Engineer: The target is arsenate reductase from Bergeyella zoohelcum: MLRIYHNNRCSKSRAAKEALTLCNMPFETVEYLNTPLTAEQIKTLFRKMNGVTVRDLCREKLSETATDEEIFQFLAENPKALQRPIVEYGDKAIIGRPTELVEDFLKQISNE

The starting binder is a nanobody, numbered sequentially along its chain: QVQLQESGGGLEQAGDSLRLSCAASGLTSSTFIIGWFRQAPGKEREFVAYIIWSRGYTYYTNSVKGRFTISRDNAKNTVYLQMNSLKPEDTAVYYCARVRLFREPESPDEYDYWGQGTQVTVSS

Modelled complex:
Amino acid sequence: MLRIYHNNRCSKSRAAKEALTLCNMPFETVEYLNTPLTAEQIKTLFRKMNGVTVRDLCREKLSETATDEEIFQFLAENPKALQRPIVEYGDKAIIGRPTELVEDFLKQISNE
Amino acid sequence: QVQLQESGGGLEQAGDSLRLSCAASGLTSSTFIIGWFRQAPGKEREFVAYIIWSRGYTYYTNSVKGRFTISRDNAKNTVYLQMNSLKPEDTAVYYCARVRLFREPESPDEYDYWGQGTQVTVSS
């Protein structure tokens, strides 16, 4: 179950989608600007990530006092602020920046 | 608090080699990138190379690719820039810097901690 959370206007997101296409694994594309994620969906993605803070999910500057819960809600209400691309496979997910992380992720899941 | 200290700069002749070191302290996670930048007199600070600390992936600006190698020593919390085949155009103050993963590592404006710089001078 390979999935990319994609913004076609973002060069890193396009590069990640190209990498997924080249690996010949079937994958779903989620256009999160058209169908925004809920705060709970964003939390679920976050729980699948390693070495990532909640603030890393947001591409905009946040108040220093913003709590994790406030950030999840902000991202649900402001989908353009969600960091992209996100690549998800089963119980694992990554932020695909820089693009080399996507290639490494695809290599890891293909070796399982 | 993150602190970065460059060392190893000096005067070299064209064609020579030099290794710069960036000693880091106060690193509390592995989700960061260390970048090398350089600034020649009268010019803006420009990207040279970066390394993703946790993965060891590297990236280089075109003008140094094949001549410079960035590497890390996890035990010493140190990043190195091996500079081979030096050219007069490489003359600059070299800075190491840190940025959180998932930002734009080629952009100096994204970096949150900087070293004080080390001078590299290459004569023809």
């Amino acid at each position: 179950m390979l999935r990319i959370y994609h913004n076609n206007r973002c060069s890193k997101s396009r590069a990640a989608k190209e990498a997924l296409t080249l690996c010949n694994m079937p994958f779903e594309t989620v256009e999160y600007l058209n169908t925004p994620l809920t705060a709970e969906q964003i939390k679920t993605l976050f729980r699948k990530m390693n070495g990532v803070t909640v603030r890393d999910l947001c591409r905009e500057k946040l108040s220093e006092t913003a709590t994790d819960e406030e950030i999840f809600q902000f991202l649900a209400e402001n989908p353009k602020a969600l960091q992209r691309p996100i690549v998800e496979y089963g119980d694992k997910a990554i932020i695909g920046r820089p693009t080399e992380l996507v290639e490494d992720f695809l290599k890891q899941i293909s070796n399982e | 608090q993150v602190q970065l200290q460059e060392s190893g700069g000096g005067l070299e002749q064209a064609g020579d080699s030099l290794r710069l070191s960036c000693a880091a302290s106060g690193l509390t996670s592995s989700t960061f990138i260390i970048g090398w930048f350089r600034q020649a007199p009268g010019k803006e600070r420009e990207f040279v190379a970066y390394i993703i600390w946790s993965r060891g992936y590297t990236y280089y600006t075109n003008s140094v690719k094949g001549r410079f190698t960035i590497s890390r020593d996890n035990a010493k919390n140190t990043v190195y820039l091996q500079m081979n085949s030096l050219k007069p155009e490489d003359t600059a103050v070299y800075y190491c810097a840190r940025v959180r993963l998932f930002r734009e590592p080629e952009s100096p404006d994204e970096y949150d901690y900087w070293g004080q710089g080390t001078q590299v001078t290459v004569s023809s």

What is the site like?

Analyst: The target presents acidic D56, E100 and D104, basic K12 and R97, and nonpolar V52, I95, P98 and L101, beside loop residues G51 and Q83. All structures and outcomes here are computed, not measured. The starting binder, our working design, has no reliable pose.

Engineer: Evaluate the effect of Y50R/Y57F, in CDR2, on affinity.

Analyst: Predicted affinity decreases. One tyrosine becomes a cation and the other loses its hydroxyl, but neither design docks convincingly, so contacts cannot explain it.

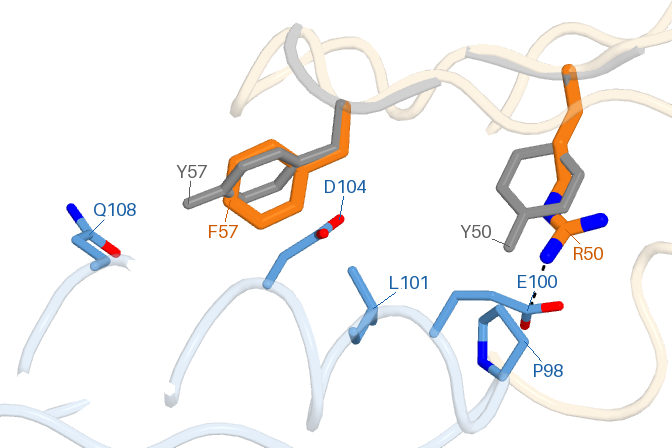
Y50R/Y57F with target P98, E100 and D104, the old binder overlaid on the new pose (old side chains gray, new orange, target blue). Only one of the repeated predictions is pictured each time, with dashes for its possible hydrogen bonds; the description keeps to bonds found in a majority of the models.

Engineer: Should T31Y/R103N be avoided?

Analyst: Yes, modelled binding drops. CDR1 gains a bulky ring and CDR3 loses a positive charge, with the pose still unresolved.

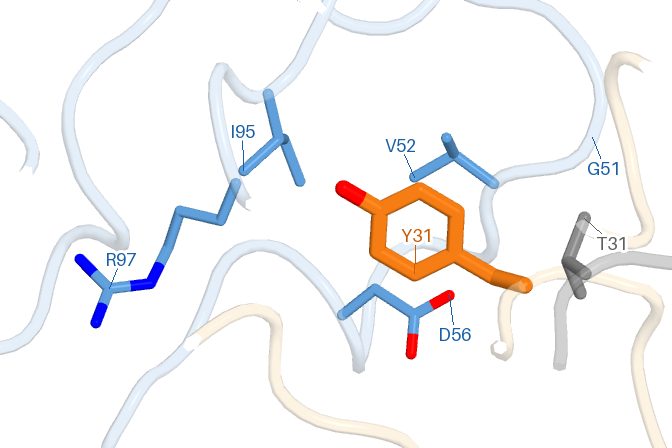
T31Y with target G51, V52 and D56.

Engineer: How would you describe the impact of T31V/Y57Q?

Analyst: Negative, by prediction. CDR1 loses a hydroxyl and CDR2 an aromatic ring; there are no trustworthy contacts to interpret.

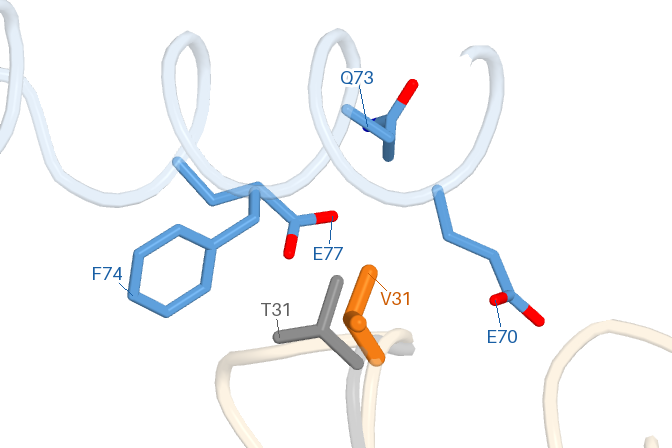
T31V with target E70, Q73 and F74.

Engineer: Tell me whether R55N/F102D affects binding.

Analyst: It seems to: predicted binding weakens. CDR2 gives up a positive charge and CDR3 trades a ring for an acid, without settling the pose.

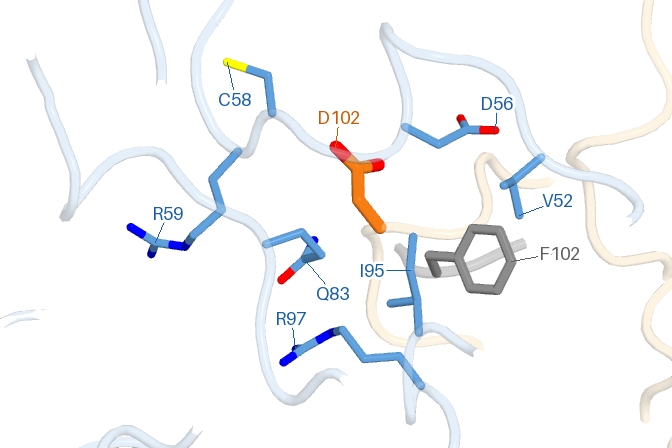
F102D with target V52, D56 and R97.

Engineer: If the binder carried T31S/Y50W/F102A, would binding get stronger?

Analyst: No, it is expected to weaken. Side chains shrink in CDR1 and CDR3 while one grows in CDR2, and placement remains uncertain.

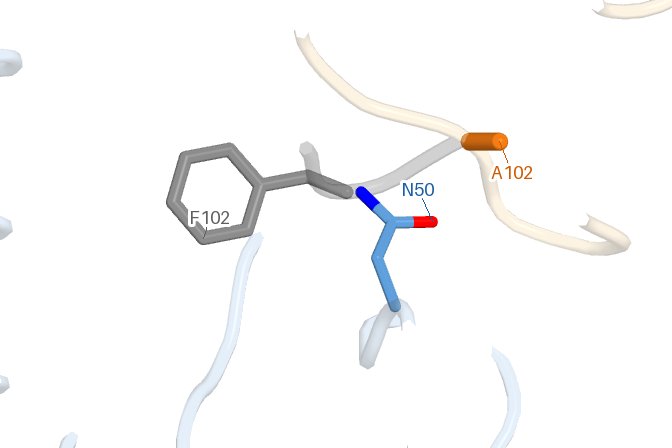
F102A with target N50.

Engineer: Evaluate Y57P/L101I/F102L.

Analyst: Computed affinity decreases. CDR2 and CDR3 each lose an aromatic ring, and proline restricts the backbone, but no dependable pose reveals the cause. The starting binder remains the working design.

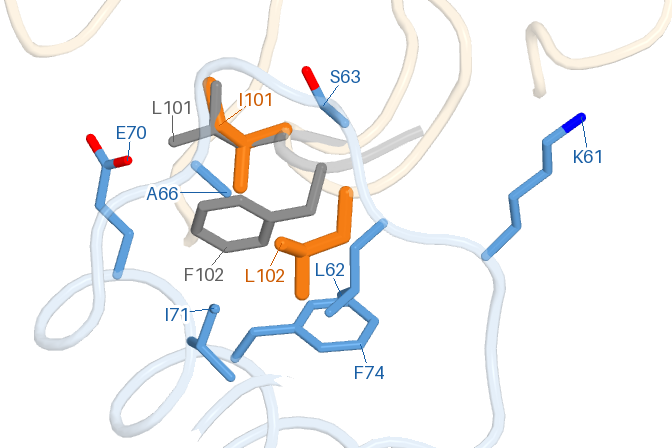
L101I/F102L with target L62, I71 and F74.

Engineer: Should R55L/F102W/E104D be avoided?

Analyst: No, it boosts predicted binding greatly and becomes the working design. A defined pose emerges. In CDR3, W102 lies against target G51, V52, D56 and I95, hydrogen-bonds to target Q83 through a backbone group, and forms a backbone-to-backbone hydrogen bond with target R97. The larger ring plausibly covers that partly nonpolar patch better than phenylalanine.

In CDR2, L55 rests against target D104, while the binder's own shortened acid, D104, just grazes target K12 and R97. The mutations arrive together, so none gets sole credit.

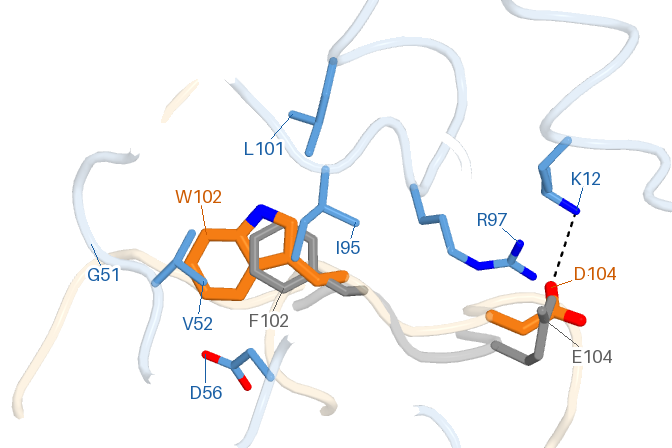
F102W/E104D with target K12, V52, D56, I95 and R97.

Engineer: How would you describe the impact of Y57H/W102Q/P105I?

Analyst: Strongly negative in the prediction, and the pose dissolves. Binder Y57 had lain against target E100 and D104, hydrogen-bonding to the latter, and CDR3's P105 had touched target P98. Histidine may not reach as far as tyrosine, and glutamine lacks W102's broad face.

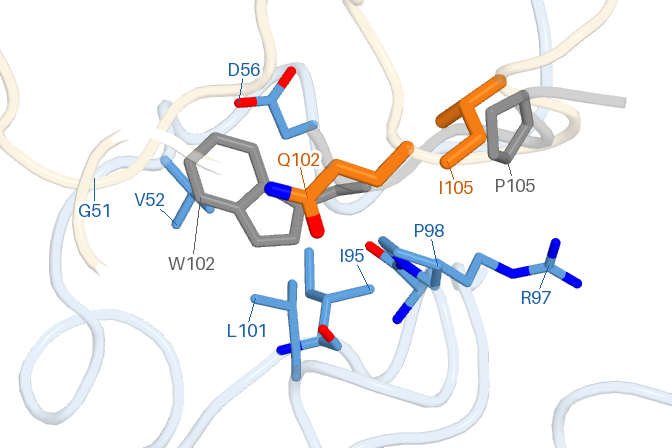
W102Q/P105I with target V52, I95 and P98.

Engineer: Tell me whether I52N/P105W affects binding.

Analyst: It seems to: modelled binding weakens sharply, with no reliable pose. Binder I52, in CDR2, and P105 both sat against target P98. A polar amide may suit that nonpolar ring poorly, and tryptophan may crowd it.

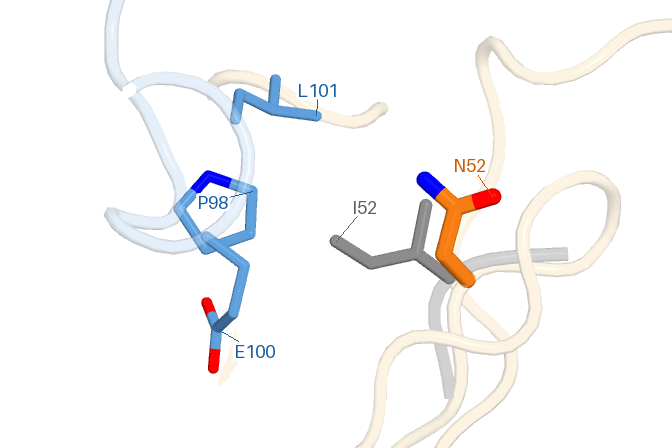
I52N with target P98, E100 and L101, overlaid on the earlier pose.

Engineer: With Y59F/D104L, would binding get stronger?

Analyst: No, it is predicted to weaken greatly, and the pose is lost. Binder Y59, in CDR2, only brushed target E100, as binder D104 did target K12 and R97. Such light contacts hardly explain the drop, though leucine does remove a negative charge near two cations.

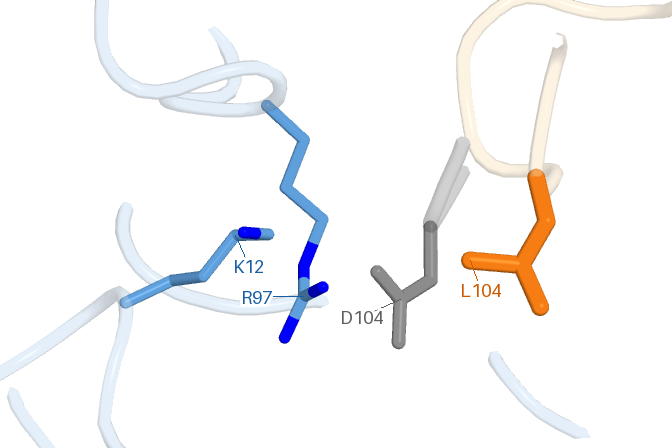
D104L with target K12 and R97.

Engineer: Evaluate I33R/L55Y/W102F.

Analyst: Predicted affinity falls steeply, leaving the pose undefined. A long cation replaces CDR1's I33 against target P98, a bulky ring replaces L55 against target D104, and a smaller ring replaces W102. Any of these could spoil the fit.

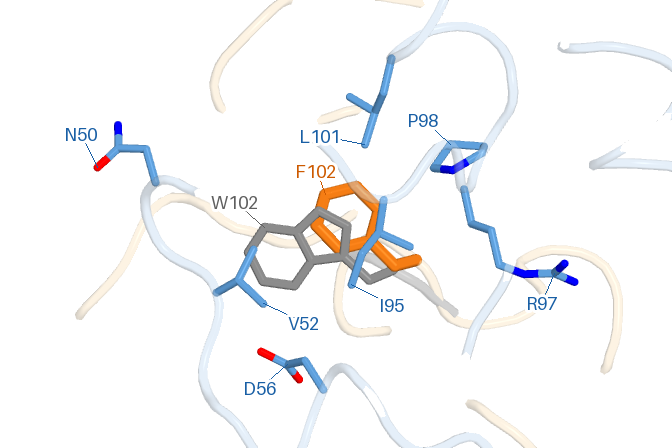
W102F with target V52, D56 and I95, overlaid on the earlier pose.

Engineer: Should Y57T/W102F/D104E be avoided?

Analyst: Yes, computed binding drops heavily and docking becomes uncertain. Binder positions 102 and 104 revert to their starting residues, and threonine is probably too short for Y57's hydrogen bond to target D104. Keeping L55 does not hold the pose in this combination.

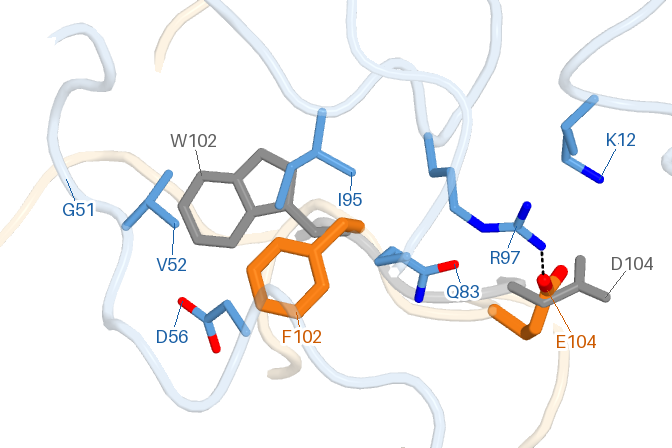
W102F/D104E with target K12, V52, I95 and R97.

Engineer: How would you describe the impact of T31D/S107N?

Analyst: Positive, by prediction, and both mutations join the working design. In CDR1, D31 skims target G51, where threonine had no lasting contact. CDR3 position 107 makes none before or after. The contacts leave this gain largely unexplained.

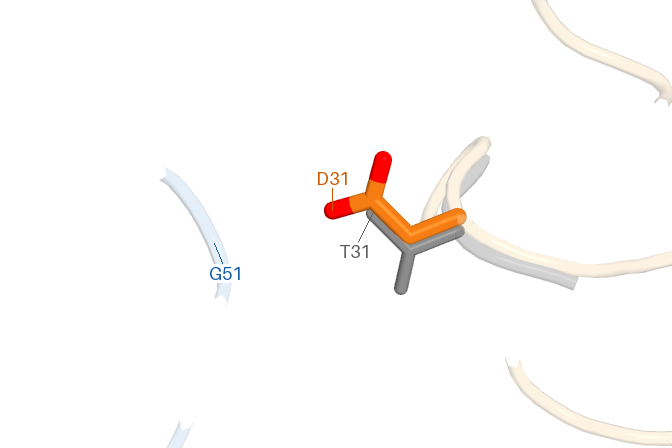
T31D with target G51.

Engineer: Tell me whether I33L/P105A affects binding.

Analyst: It seems to: predicted binding improves, so both carry into the working design. Binder L33 keeps isoleucine's contact with target P98, whereas A105 gives up proline's, which therefore looks dispensable. Leucine may fit better, or alanine may relax CDR3; this candidate cannot separate the two.

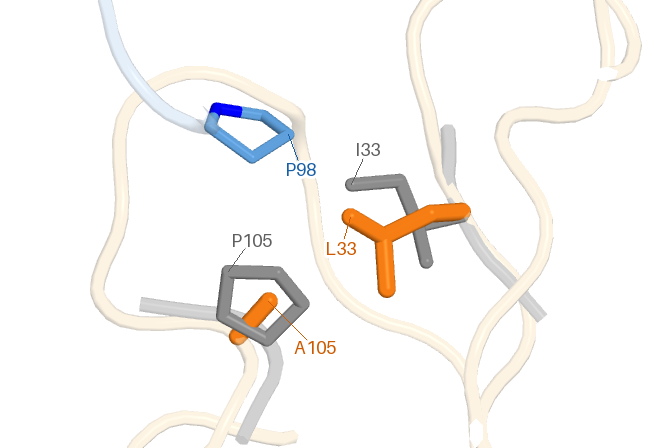
I33L/P105A with target P98.

Engineer: With Y50E/L55S/D104L, would binding get stronger?

Analyst: No, it is expected to weaken greatly, with no settled pose. Binder Y50 had pressed against target P98 and E100, hydrogen-bonding to E100, which would probably repel a glutamate. Serine offers less surface than L55 to target D104, and the binder also loses its acid at the edge of target R97.

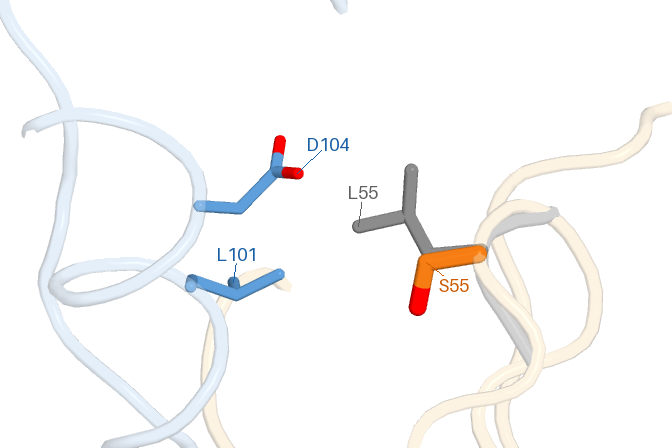
L55S with target L101 and D104, overlaid on the earlier pose.

Engineer: Evaluate Y57S/L101D.

Analyst: Modelled affinity decreases sharply, and the pose is no longer reliable. Serine likely cannot match Y57's packing on target E100 and D104 or its hydrogen bond. Binder L101, in CDR3, had met the target's own L101, and aspartate puts a charge into that hydrophobic pairing.

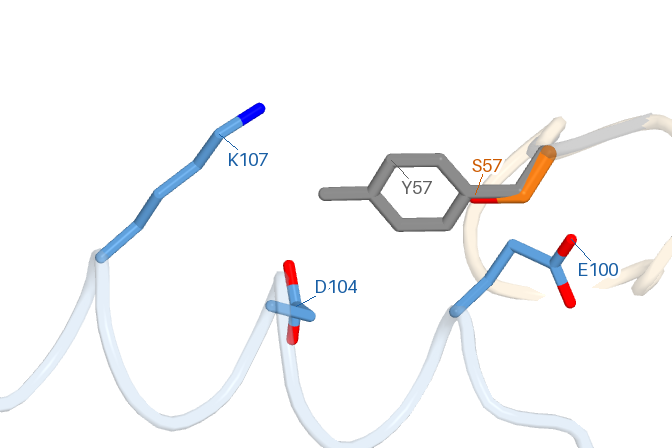
Y57S with target E100, D104 and K107, overlaid on the earlier pose.

Engineer: Which design comes out best overall?

Analyst: The one carrying T31D/I33L/R55L/F102W/E104D/P105A/S107N, predicted to bind far better than the start, with a confident interface: QVQLQESGGGLEQAGDSLRLSCAASGLTSSDFLIGWFRQAPGKEREFVAYIIWSLGYTYYTNSVKGRFTISRDNAKNTVYLQMNSLKPEDTAVYYCARVRLWRDAENPDEYDYWGQGTQVTVSS

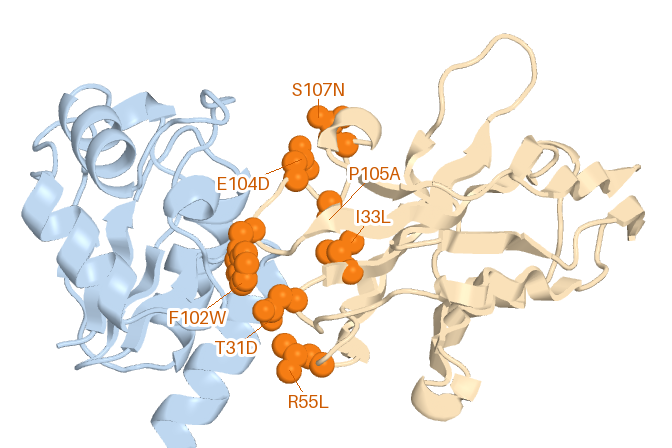
The whole final complex, with the target pale blue, the binder pale orange and side chains differing from the start as orange spheres.

Engineer: What does this target want from a binder?

Analyst: The predictions favor a large aromatic, W102, over target G51, V52, D56 and I95, with backbone-mediated hydrogen bonds to target Q83 and R97. Around it, CDR3 supplies complementary charges: R100 and R103 form salt bridges with target D56, R103 also hydrogen-bonds to target R97 through a backbone group, and E106 pairs with target K12.

They also favor aliphatic side chains: binder L33 and I52 on target P98, L101 on target L101, and L55 against target D104. Binder tyrosines Y50 and Y57 combine packing with hydrogen bonds to target E100 and D104, respectively. At the margin, binder D104 and a small residue at 105 fit the better candidates.

The predictions discourage shrinking W102, replacing either tyrosine, putting polar or charged groups at the aliphatic contacts, adding bulk at binder 105, or placing an acid beside target E100. Every candidate combines mutations, so these position-by-position preferences remain inferences.